Engineering a nanobody against a cytidylate kinase-like protein

The target was a cytidylate kinase-like family protein, or possibly one domain of it.

Target sequence: MAVITISRKLGSMGTYVGRKLAEKLGYDYIDKNHLSKIMKEYGFSKFDNIYDTIPSMRERYDEYREMTINFLAEVILAVAQHDNVVIAGRGSFGLLDSYSDVINIRIKAPESCRVHRIMEDRNLSDRDARTLVRENDKVRRSFVESDFRFDYNNSTEFDLILDTSIIPPDLCVDWISQAYDVTNGKRDDDRPSVKTLNIEKVLAKHVSEMLERFRENKEVIENRTEE

The binder was a 125-residue nanobody, numbered here sequentially along its chain.

Starting sequence: QVQLQESGGGLVQAGGSLRLSCAASGHTISTYDVGWFRQAPGKEREFVGAIRSGSGKTSYADSVKDRFTISRDNAKNTVYLEMNNLKPEDTAVYYCAALERYYLTLDRESRYDYWGQGTQVTVSS

Predicted structure:
């Protein structure tokens, strides 16, 4: 029983690795789209814009933005407490770095490799793919560092860092799965379990119900290109 | 509803050390995020540091980082603030506070639900 976080850059095949790992383990796979649905049921209708763009200086100090990020963090913790989940959400690694039953994974690849993959995946020119990759990198880093206030590149936050330009994505899935099998998803130290998280009970119940709905409607929710 | 009592304040010379205690009654302290705040005469109350419920992960204001350490003793239902290499600017009334709801950051005093009465720390040159 474990929680696995996937931190990745666009075009690194991190989404593929996360989805295949969840499938292999029989775990839920939770990404931005799932989080967006939960957030919107609580009235955070502008979540997608906050998540997908770099804020202006005024927006960085906006009360609505702060409330949105705080509630997103609470939702991520509630999802983790449900257990048996792969979370592909920005900043999850920093929220969950102090728990014995969480495995933090970073999936990366060189920019040129990621651009090439996005060109093929999305049928884009080199110029358009490069622009998309670079802007996405800025948004993801800004979100982690400015909104969640974690160090995006702190390697000590990750239990595995895998480069898919040299390690085939399917082998990454196998290695992570083997690490899970050997450890039973638990560190050999005195850190507490995510089960000890003090999550508001109504939220915890609602998240559990949303996860059930996602399982029943998996194909509709997860129909998208590689991120 | 948790009740908090600070103790351990006093007069100490610059460079010295002092340990404050925040004893909880009525509820188990480890289920709360616990923050330490301080207020010098004529100044607003400011964040010193905090300890997360469950995990025990700590955070500190830049001005006290590497000099102050927060710890928790669940058997005694108490959170400690160990202050080392004290400076005259550390002189203040120190408060502990407990927070029941989850927040991403613990440095906003307005979010804390329960407060102790404070204990005076005076650092002489």
């Amino acid at each position: 029983m474990a929680v696995i976080t996937i931190s990745r850059k666009l075009g690194s095949m991190g989404t593929y690795v996360g989805r295949k790992l969840a499938e292999k383990l029989g775990y839920d796979y939770i990404d931005k789209n799932h989080l967006s649905k939960i957030m919107k049921e609580y009235g955070f209708s502008k979540f997608d814009n906050i998540y997908d763009t770099i804020p202006s200086m005024r927006e960085r100090y906006d009360e609505y933005r702060e409330m949105t990020i705080n509630f997103l963090a609470e939702v991520i913790l509630a999802v983790a407490q449900h257990d048996n989940v792969v979370i592909a959400g920005r900043g999850s690694f920093g929220l969950l770095d102090s728990y014995s039953d969480v495995i933090n994974i970073r999936i990366k690849a060189p920019e040129s490799c990621r651009v090439h993959r996005i060109m093929e995946d999305r049928n884009l020119s080199d110029r358009d793919a490069r622009t998309l990759v670079r802007e996405n990198d800025k948004v993801r880093r800004s979100f982690v560092e400015s909104d969640f206030r974690f160090d995006y590149n702190n390697s000590t936050e990750f239990d595995l860092i895998l480069d898919t330009s040299i390690i085939p994505p399917d082998l990454c899935v196998d290695w992570i799965s083997q690490a899970y099998d050997v450890t039973n998803g638990k560190r050999d130290d005195d850190r507490p379990s995510v089960k000890t998280l003090n999550i508001e009970k109504v939220l915890a119940k609602h998240v559990s119900e949303m996860l059930e709905r996602f399982r029943e409607n998996k194909e509709v929710i997860e129909n998208r290109t590689e991120e | 509803q948790v009740q908090l009592q600070e103790s351990g304040g006093g007069l100490v010379q610059a460079g010295g050390s002092l340990r404050l205690s925040c004893a909880a009654s009525g509820h188990t302290i480890s289920t709360y995020d616990v923050g330490w705040f301080r207020q010098a005469p004529g100044k607003e109350r400011e964040f010193v540091g905090a300890i997360r419920s469950g995990s025990g992960k700590t955070s500190y204001a830049d001005s006290v980082k590497d000099r102050f350490t927060i710890s928790r003793d669940n058997a005694k239902n108490t959170v400690y603030l160990e202050m080392n290499n004290l400076k005259p600017e550390d002189t203040a009334v120190y408060y502990c506070a407990a927070l029941e709801r989850y927040y991403l950051t613990l440095d906003r005093e307005s979010r804390y639900d329960y407060w102790g009465q404070g204990t005076q720390v005076t650092v002489s040159s």

The site comprised the target's helical stretch from Glu63 to Leu77, together with residues near Asp97, Phe148 and Thr196. The nanobody met it mainly through its CDR2 and CDR3 loops. All structures and outcomes described here came from computation, not measurement.

1. The first variant combined T31D in CDR1, S53Y in CDR2 and R111Y in CDR3. Thr31 and Ser53 had only grazed the target's Asn198, whereas Arg111 formed a salt bridge with its Glu66. The variant was predicted to bind worse than the starting design and was not kept. It could not be placed reliably on the target. Removing the charge pair may have hurt, but no substitution was tested separately.

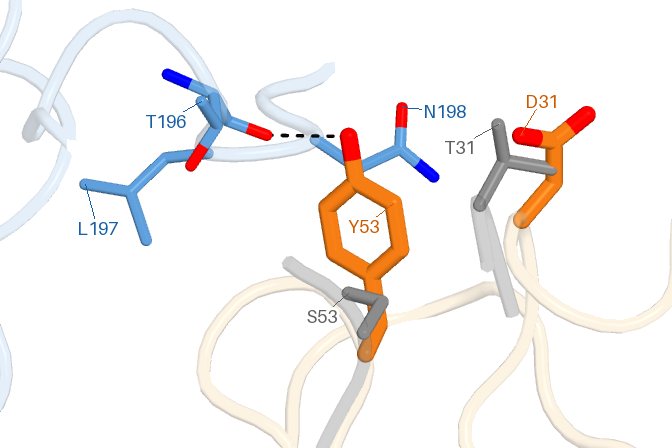
S53Y and T31D near target Thr196, Leu197 and Asn198, with old side chains gray, new ones orange and target residues blue. Each close-up shows one of several predicted models, with close polar atoms joined by dashes; a bond that most other predictions lack is treated as absent in the text.

2. G54V and K57L in CDR2 were paired with L104F in CDR3. Gly54 lay lightly against target Pro192 and Thr196, and Lys57 formed a salt bridge with target Asp97. Leu104 rested on the target's Phe148 and made a backbone hydrogen bond to its Asn70. Against the running best, predicted binding was far weaker, and the variant was dropped. No dependable pose emerged. The lost lysine charge and the added bulk were both plausible causes.

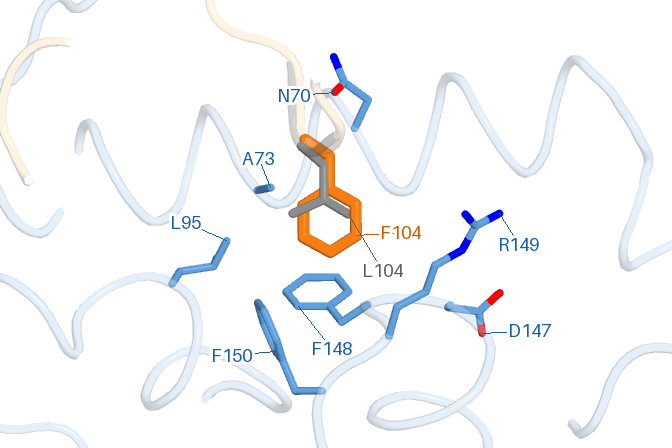
L104F near target Asn70, Ala73 and Phe148, with the variant laid onto the earlier design's pose.

3. Next came G54D, S55G and R111Y. Gly54 skimmed target Pro192 and Thr196, Ser55 lay against target Tyr99, and Arg111 paired with target Glu66. The net prediction was poorer binding, so the starting design remained the running best. The pose was again uncertain. This variant shared R111Y with the first, which made that substitution a suspect without isolating it.

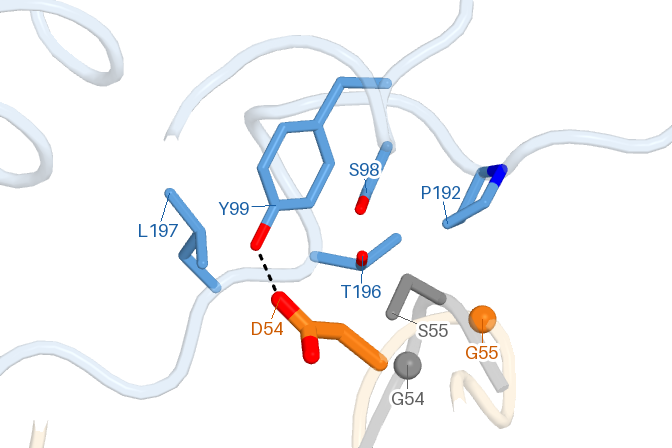
G54D and S55G beside target Ser98, Tyr99, Pro192 and Thr196.

4. This variant carried T31D, S55T and, in CDR3, T105S. The original residues had, respectively, brushed target Asn198, leaned on target Tyr99 and brushed target Arg149. Modelling suggested that the set left recognition about the same, and it was not adopted. Asp31 remained marginal, Thr55 contacted target Ser98 as well as Tyr99, and Ser105 hydrogen-bonded to target Arg149. New contacts evidently did not guarantee a predicted gain.

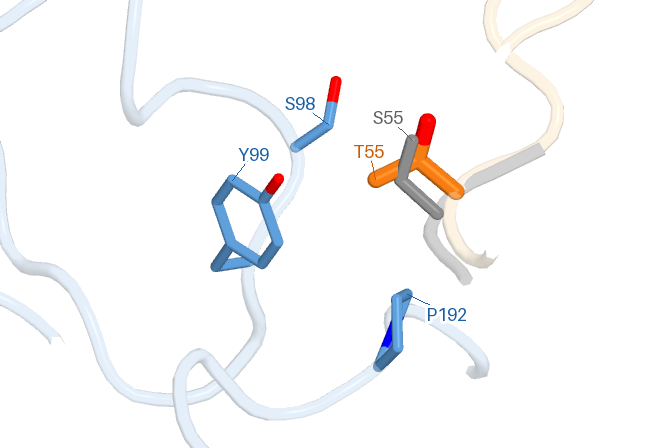
S55T beside target Ser98, Tyr99 and Pro192.

5. Y103W altered a CDR3 tyrosine that made only glancing contact with target Asn70. In the modelled complex, the variant bound more favorably and became the running best. Trp103 lay against the target's Met67 and Asn70. Nearby, the binder's Arg101 gained a salt bridge to target Glu74, and its Tyr102 gained a backbone hydrogen bond to target Asn70. The broader indole ring probably covered the helix more fully and helped seat its neighbors.

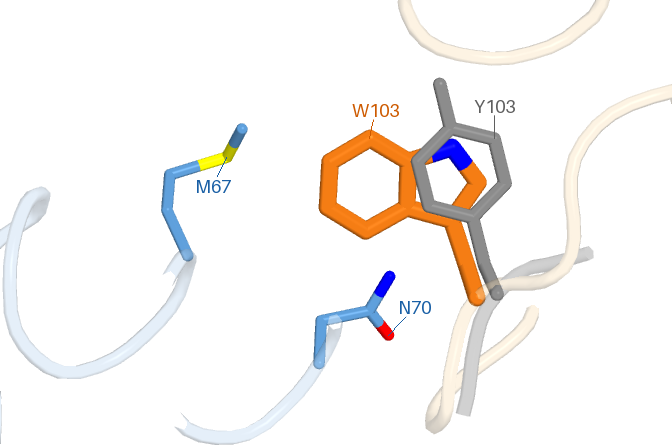
Y103W beside target Met67 and Asn70.

6. G54P, S55T and L104I followed. Gly54 had little contact with target Pro192 and Thr196, Ser55 met target Tyr99, and Leu104 engaged target Phe148 and Asn70. The variant was predicted to bind better, and all three substitutions were carried forward. Pro54 nestled against target Tyr99, Pro192 and Thr196, while Thr55 and Lys57 both reached target Ser98. Ile104 kept the backbone hydrogen bond and contacted target Ile69, Asn70, Ala73 and Phe148. Proline may have stiffened CDR2, and isoleucine's branching may have fitted the largely nonpolar patch more closely, but their contributions could not be separated.

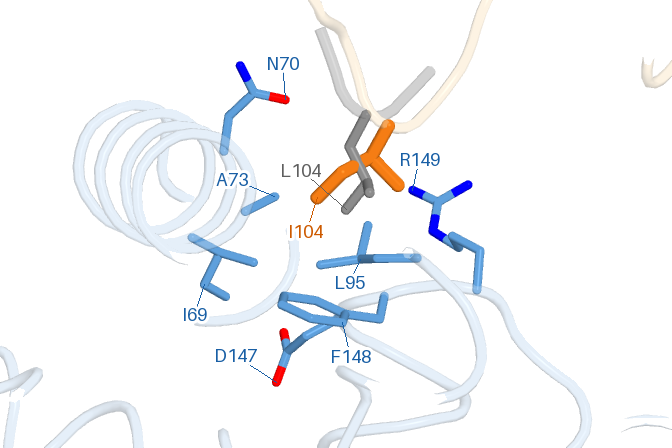
L104I among target Ile69, Asn70, Ala73 and Phe148.

7. R101S replaced the CDR3 arginine that lay against target Glu74 and formed a salt bridge with it. Relative to the running best, computed binding was far weaker, so arginine stayed. Ser101 made no persistent contact, and the binder's Lys57 lost touch with target Ser98. Short and neutral, serine presumably could neither reach the glutamate nor complement its charge.

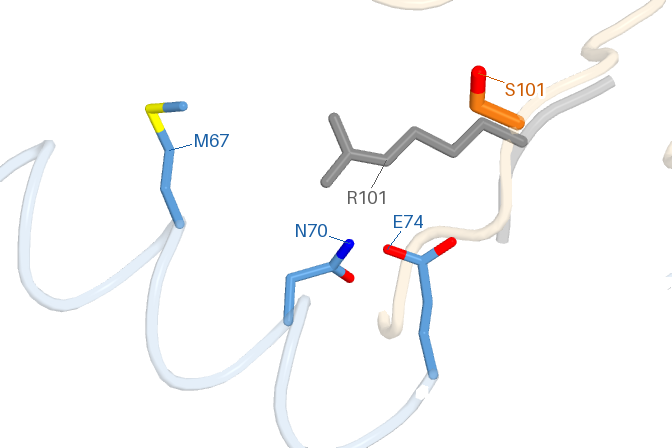
R101S near target Met67, Asn70 and Glu74.

8. Y102K changed a CDR3 tyrosine that covered target Ala73, Glu74, Leu77 and Leu95 and hydrogen-bonded through its backbone to target Asn70. The prediction was much poorer binding, and tyrosine was retained. The variant had no reliable placement. Although the target's Glu74 offered an opposite charge, the rest of this patch was hydrophobic and probably needed a broad ring rather than a flexible, charged chain.

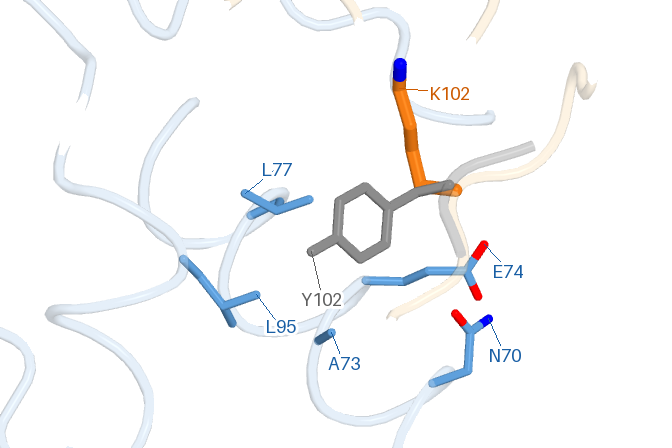
Y102K near target Ala73, Glu74, Leu77 and Leu95.

9. K57H, Y102F and W103T were made together. Lys57 engaged target Asp97 and Ser98, Tyr102 covered the patch around target Leu77, and Trp103 met target Met67 and Asn70. The model suggested that the combination hindered recognition, and it was set aside. His57 held no lasting contact. Phe102 kept the hydrophobic contacts but lost target Glu74 and the hydrogen bond to Asn70, while Thr103 no longer reached target Met67. The binder's Ile104 also left target Ala73. These losses apparently outweighed new contacts between binder Thr31 and target Asn198.

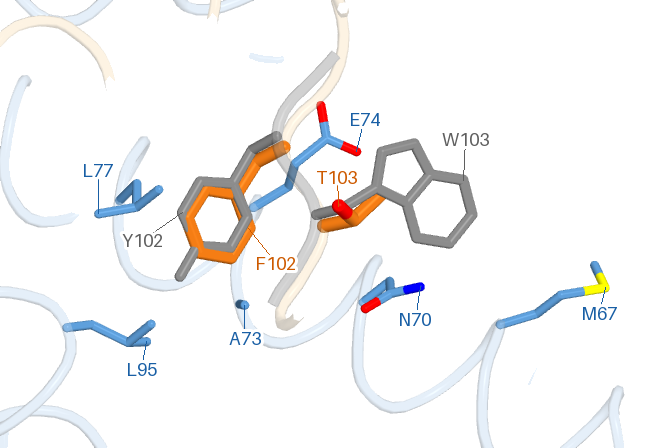
Y102F and W103T along target Met67, Asn70, Ala73, Glu74, Leu77 and Leu95.

10. Another variant combined T31D, Y102W and T105F. Thr31 grazed target Asn198, Tyr102 occupied the patch around target Leu77, and Thr105 now rested on target Arg149. The modelled variant bound more favorably and became the running best, with all three substitutions. Asp31 had no stable contact. Trp102 covered the same patch without the backbone hydrogen bond, and Phe105 spanned target Glu66 and Arg149. The binder's Trp103 gained packing and a hydrogen bond with target Glu66, and its Asp107 formed a salt bridge with target Arg149. Closer engagement by CDR3 probably offset lost packing at binder positions 54, 57 and 101.

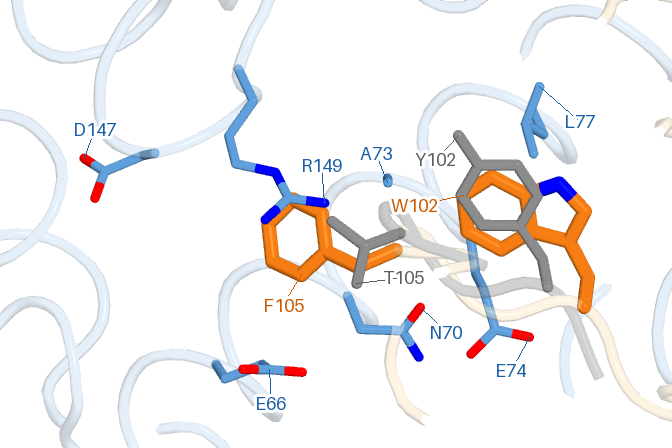
Y102W and T105F near target Glu66, Ala73, Glu74, Leu77 and Arg149.

11. K57L was then tested alone, at the lysine paired with target Asp97. The variant was predicted to bind worse, and lysine was kept. Leu57 merely brushed target Ser98. Leucine cannot complement a carboxylate, so the missing salt bridge was the likely cause, consistent with the earlier leucine and histidine variants.

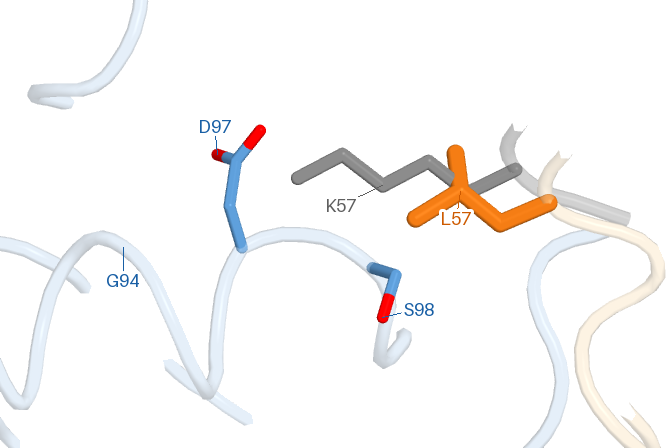
K57L near target Gly94, Asp97 and Ser98.

12. F105P replaced the ring lying against target Glu66 and Arg149. Compared with the running best, expected binding was far weaker, and the substitution was discarded. No trustworthy pose was found. Proline removed the aromatic surface and, by restricting the backbone, may also have distorted CDR3.

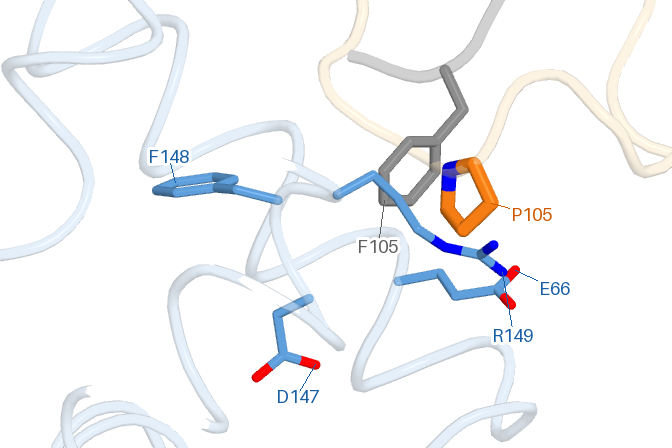
F105P near target Glu66, Phe148 and Arg149.

13. S53T accompanied R101P and D107L. Ser53 scarcely met target Leu197, whereas Arg101 and Asp107 formed salt bridges with target Glu74 and Arg149, respectively. Much poorer binding was predicted, leaving the running best unchanged. The complex could not be modelled with confidence. Losing Arg101 had already been costly by itself, so this result did not establish how much Asp107 mattered.

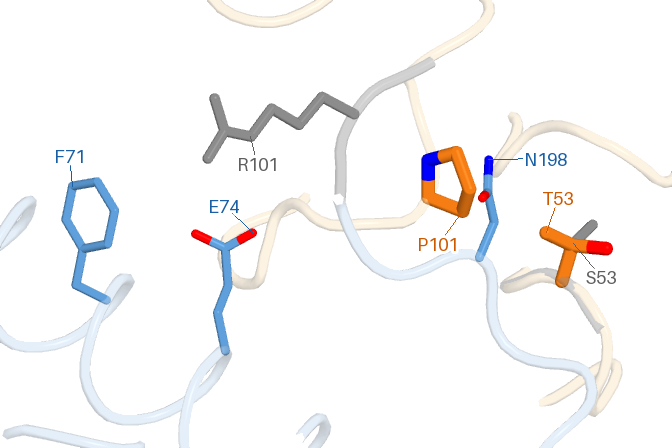
R101P and S53T with target Phe71, Glu74 and Asn198, the variant laid onto the earlier design's pose.

14. P54S, T55S and I104Y were introduced together. Pro54 contacted target Pro192, Thr196 and Leu197, and Thr55 contacted target Ser98 and Tyr99. Ile104 sat against target Asn70, Ala73 and Phe148. Modelling suggested that the set greatly hindered recognition, and it was rejected. Ser54 traded proline's packing for a hydrogen bond to target Tyr99, and Ser55 lost target Ser98. Tyr104 added a hydrogen bond to the backbone of target Phe148 and reached target Leu95, which the binder's Trp102 no longer touched. Looser CDR2 packing or crowding within CDR3 could have outweighed the new bonds.

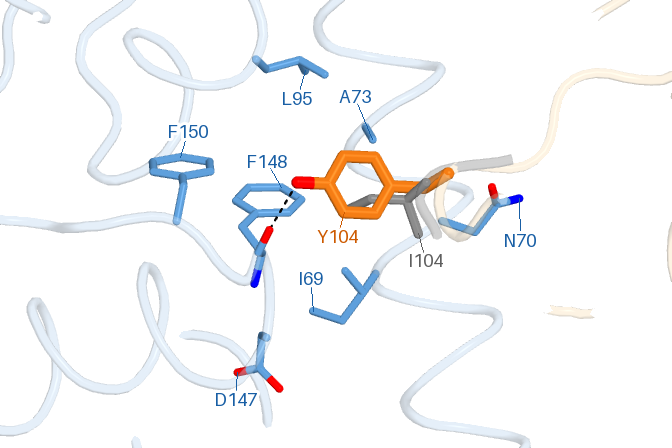
I104Y among target Asn70, Ala73, Leu95 and Phe148.

15. F105T restored the original threonine in place of the phenylalanine spanning target Glu66 and Arg149. In the modelled complex, this variant bound far less favorably, so phenylalanine stayed. Thr105 touched only the arginine. The binder's Trp103 lost its contacts with target Glu66, and its Arg108 lost packing there, although its Arg111 regained a salt bridge to that glutamate. This reversal isolated Phe105 as important in this design, probably because its ring both covered the target's long side chains and supported neighboring contacts.

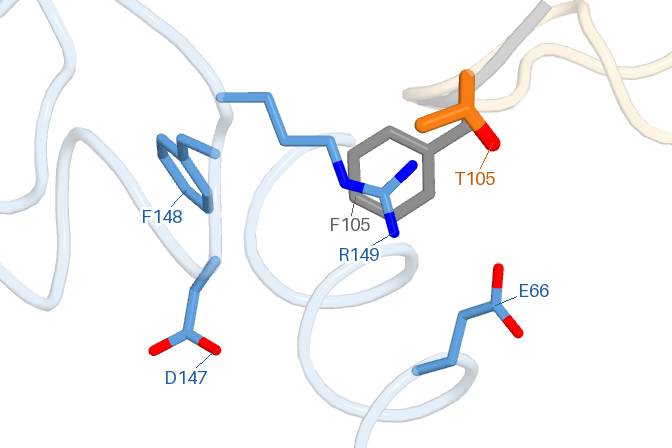
F105T near target Glu66, Phe148 and Arg149.

The overall best was variant 10, carrying T31D, G54P, S55T, Y102W, Y103W, L104I and T105F. It was predicted to bind far better than the starting design, with a confidently modelled interface.

Final sequence: QVQLQESGGGLVQAGGSLRLSCAASGHTISDYDVGWFRQAPGKEREFVGAIRSPTGKTSYADSVKDRFTISRDNAKNTVYLEMNNLKPEDTAVYYCAALERWWIFLDRESRYDYWGQGTQVTVSS

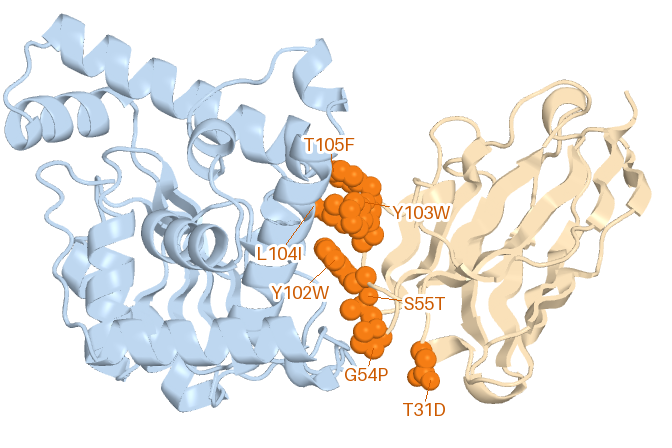
The final complex, with the target pale blue, the binder pale orange and side chains that differ from the start as orange spheres.

For this target, the predictions favored a hydrophobic CDR3 core flanked by complementary charges. They favored large aromatic side chains at binder position 102 over the target's Leu77 patch, at 103 against its Met67 and Asn70, and at 105 across its Glu66 and Arg149. Position 104 appeared to suit a branched aliphatic residue beside target Phe148; aromatics there occurred only in poorly scoring combinations. In CDR2, Pro54 and Thr55 supplied compact packing, although neither was tested alone.

Among the binder's charges, Arg101 opposite target Glu74 and Lys57 opposite target Asp97 had the clearest support. Its Asp107 and Arg108 also paired with target Arg149 and Glu66, respectively, though Arg108 lay close to the like-charged Arg149. The predictions argued against neutralizing binder positions 57 or 101, placing lysine at 102, or replacing the ring at 105 with threonine or proline.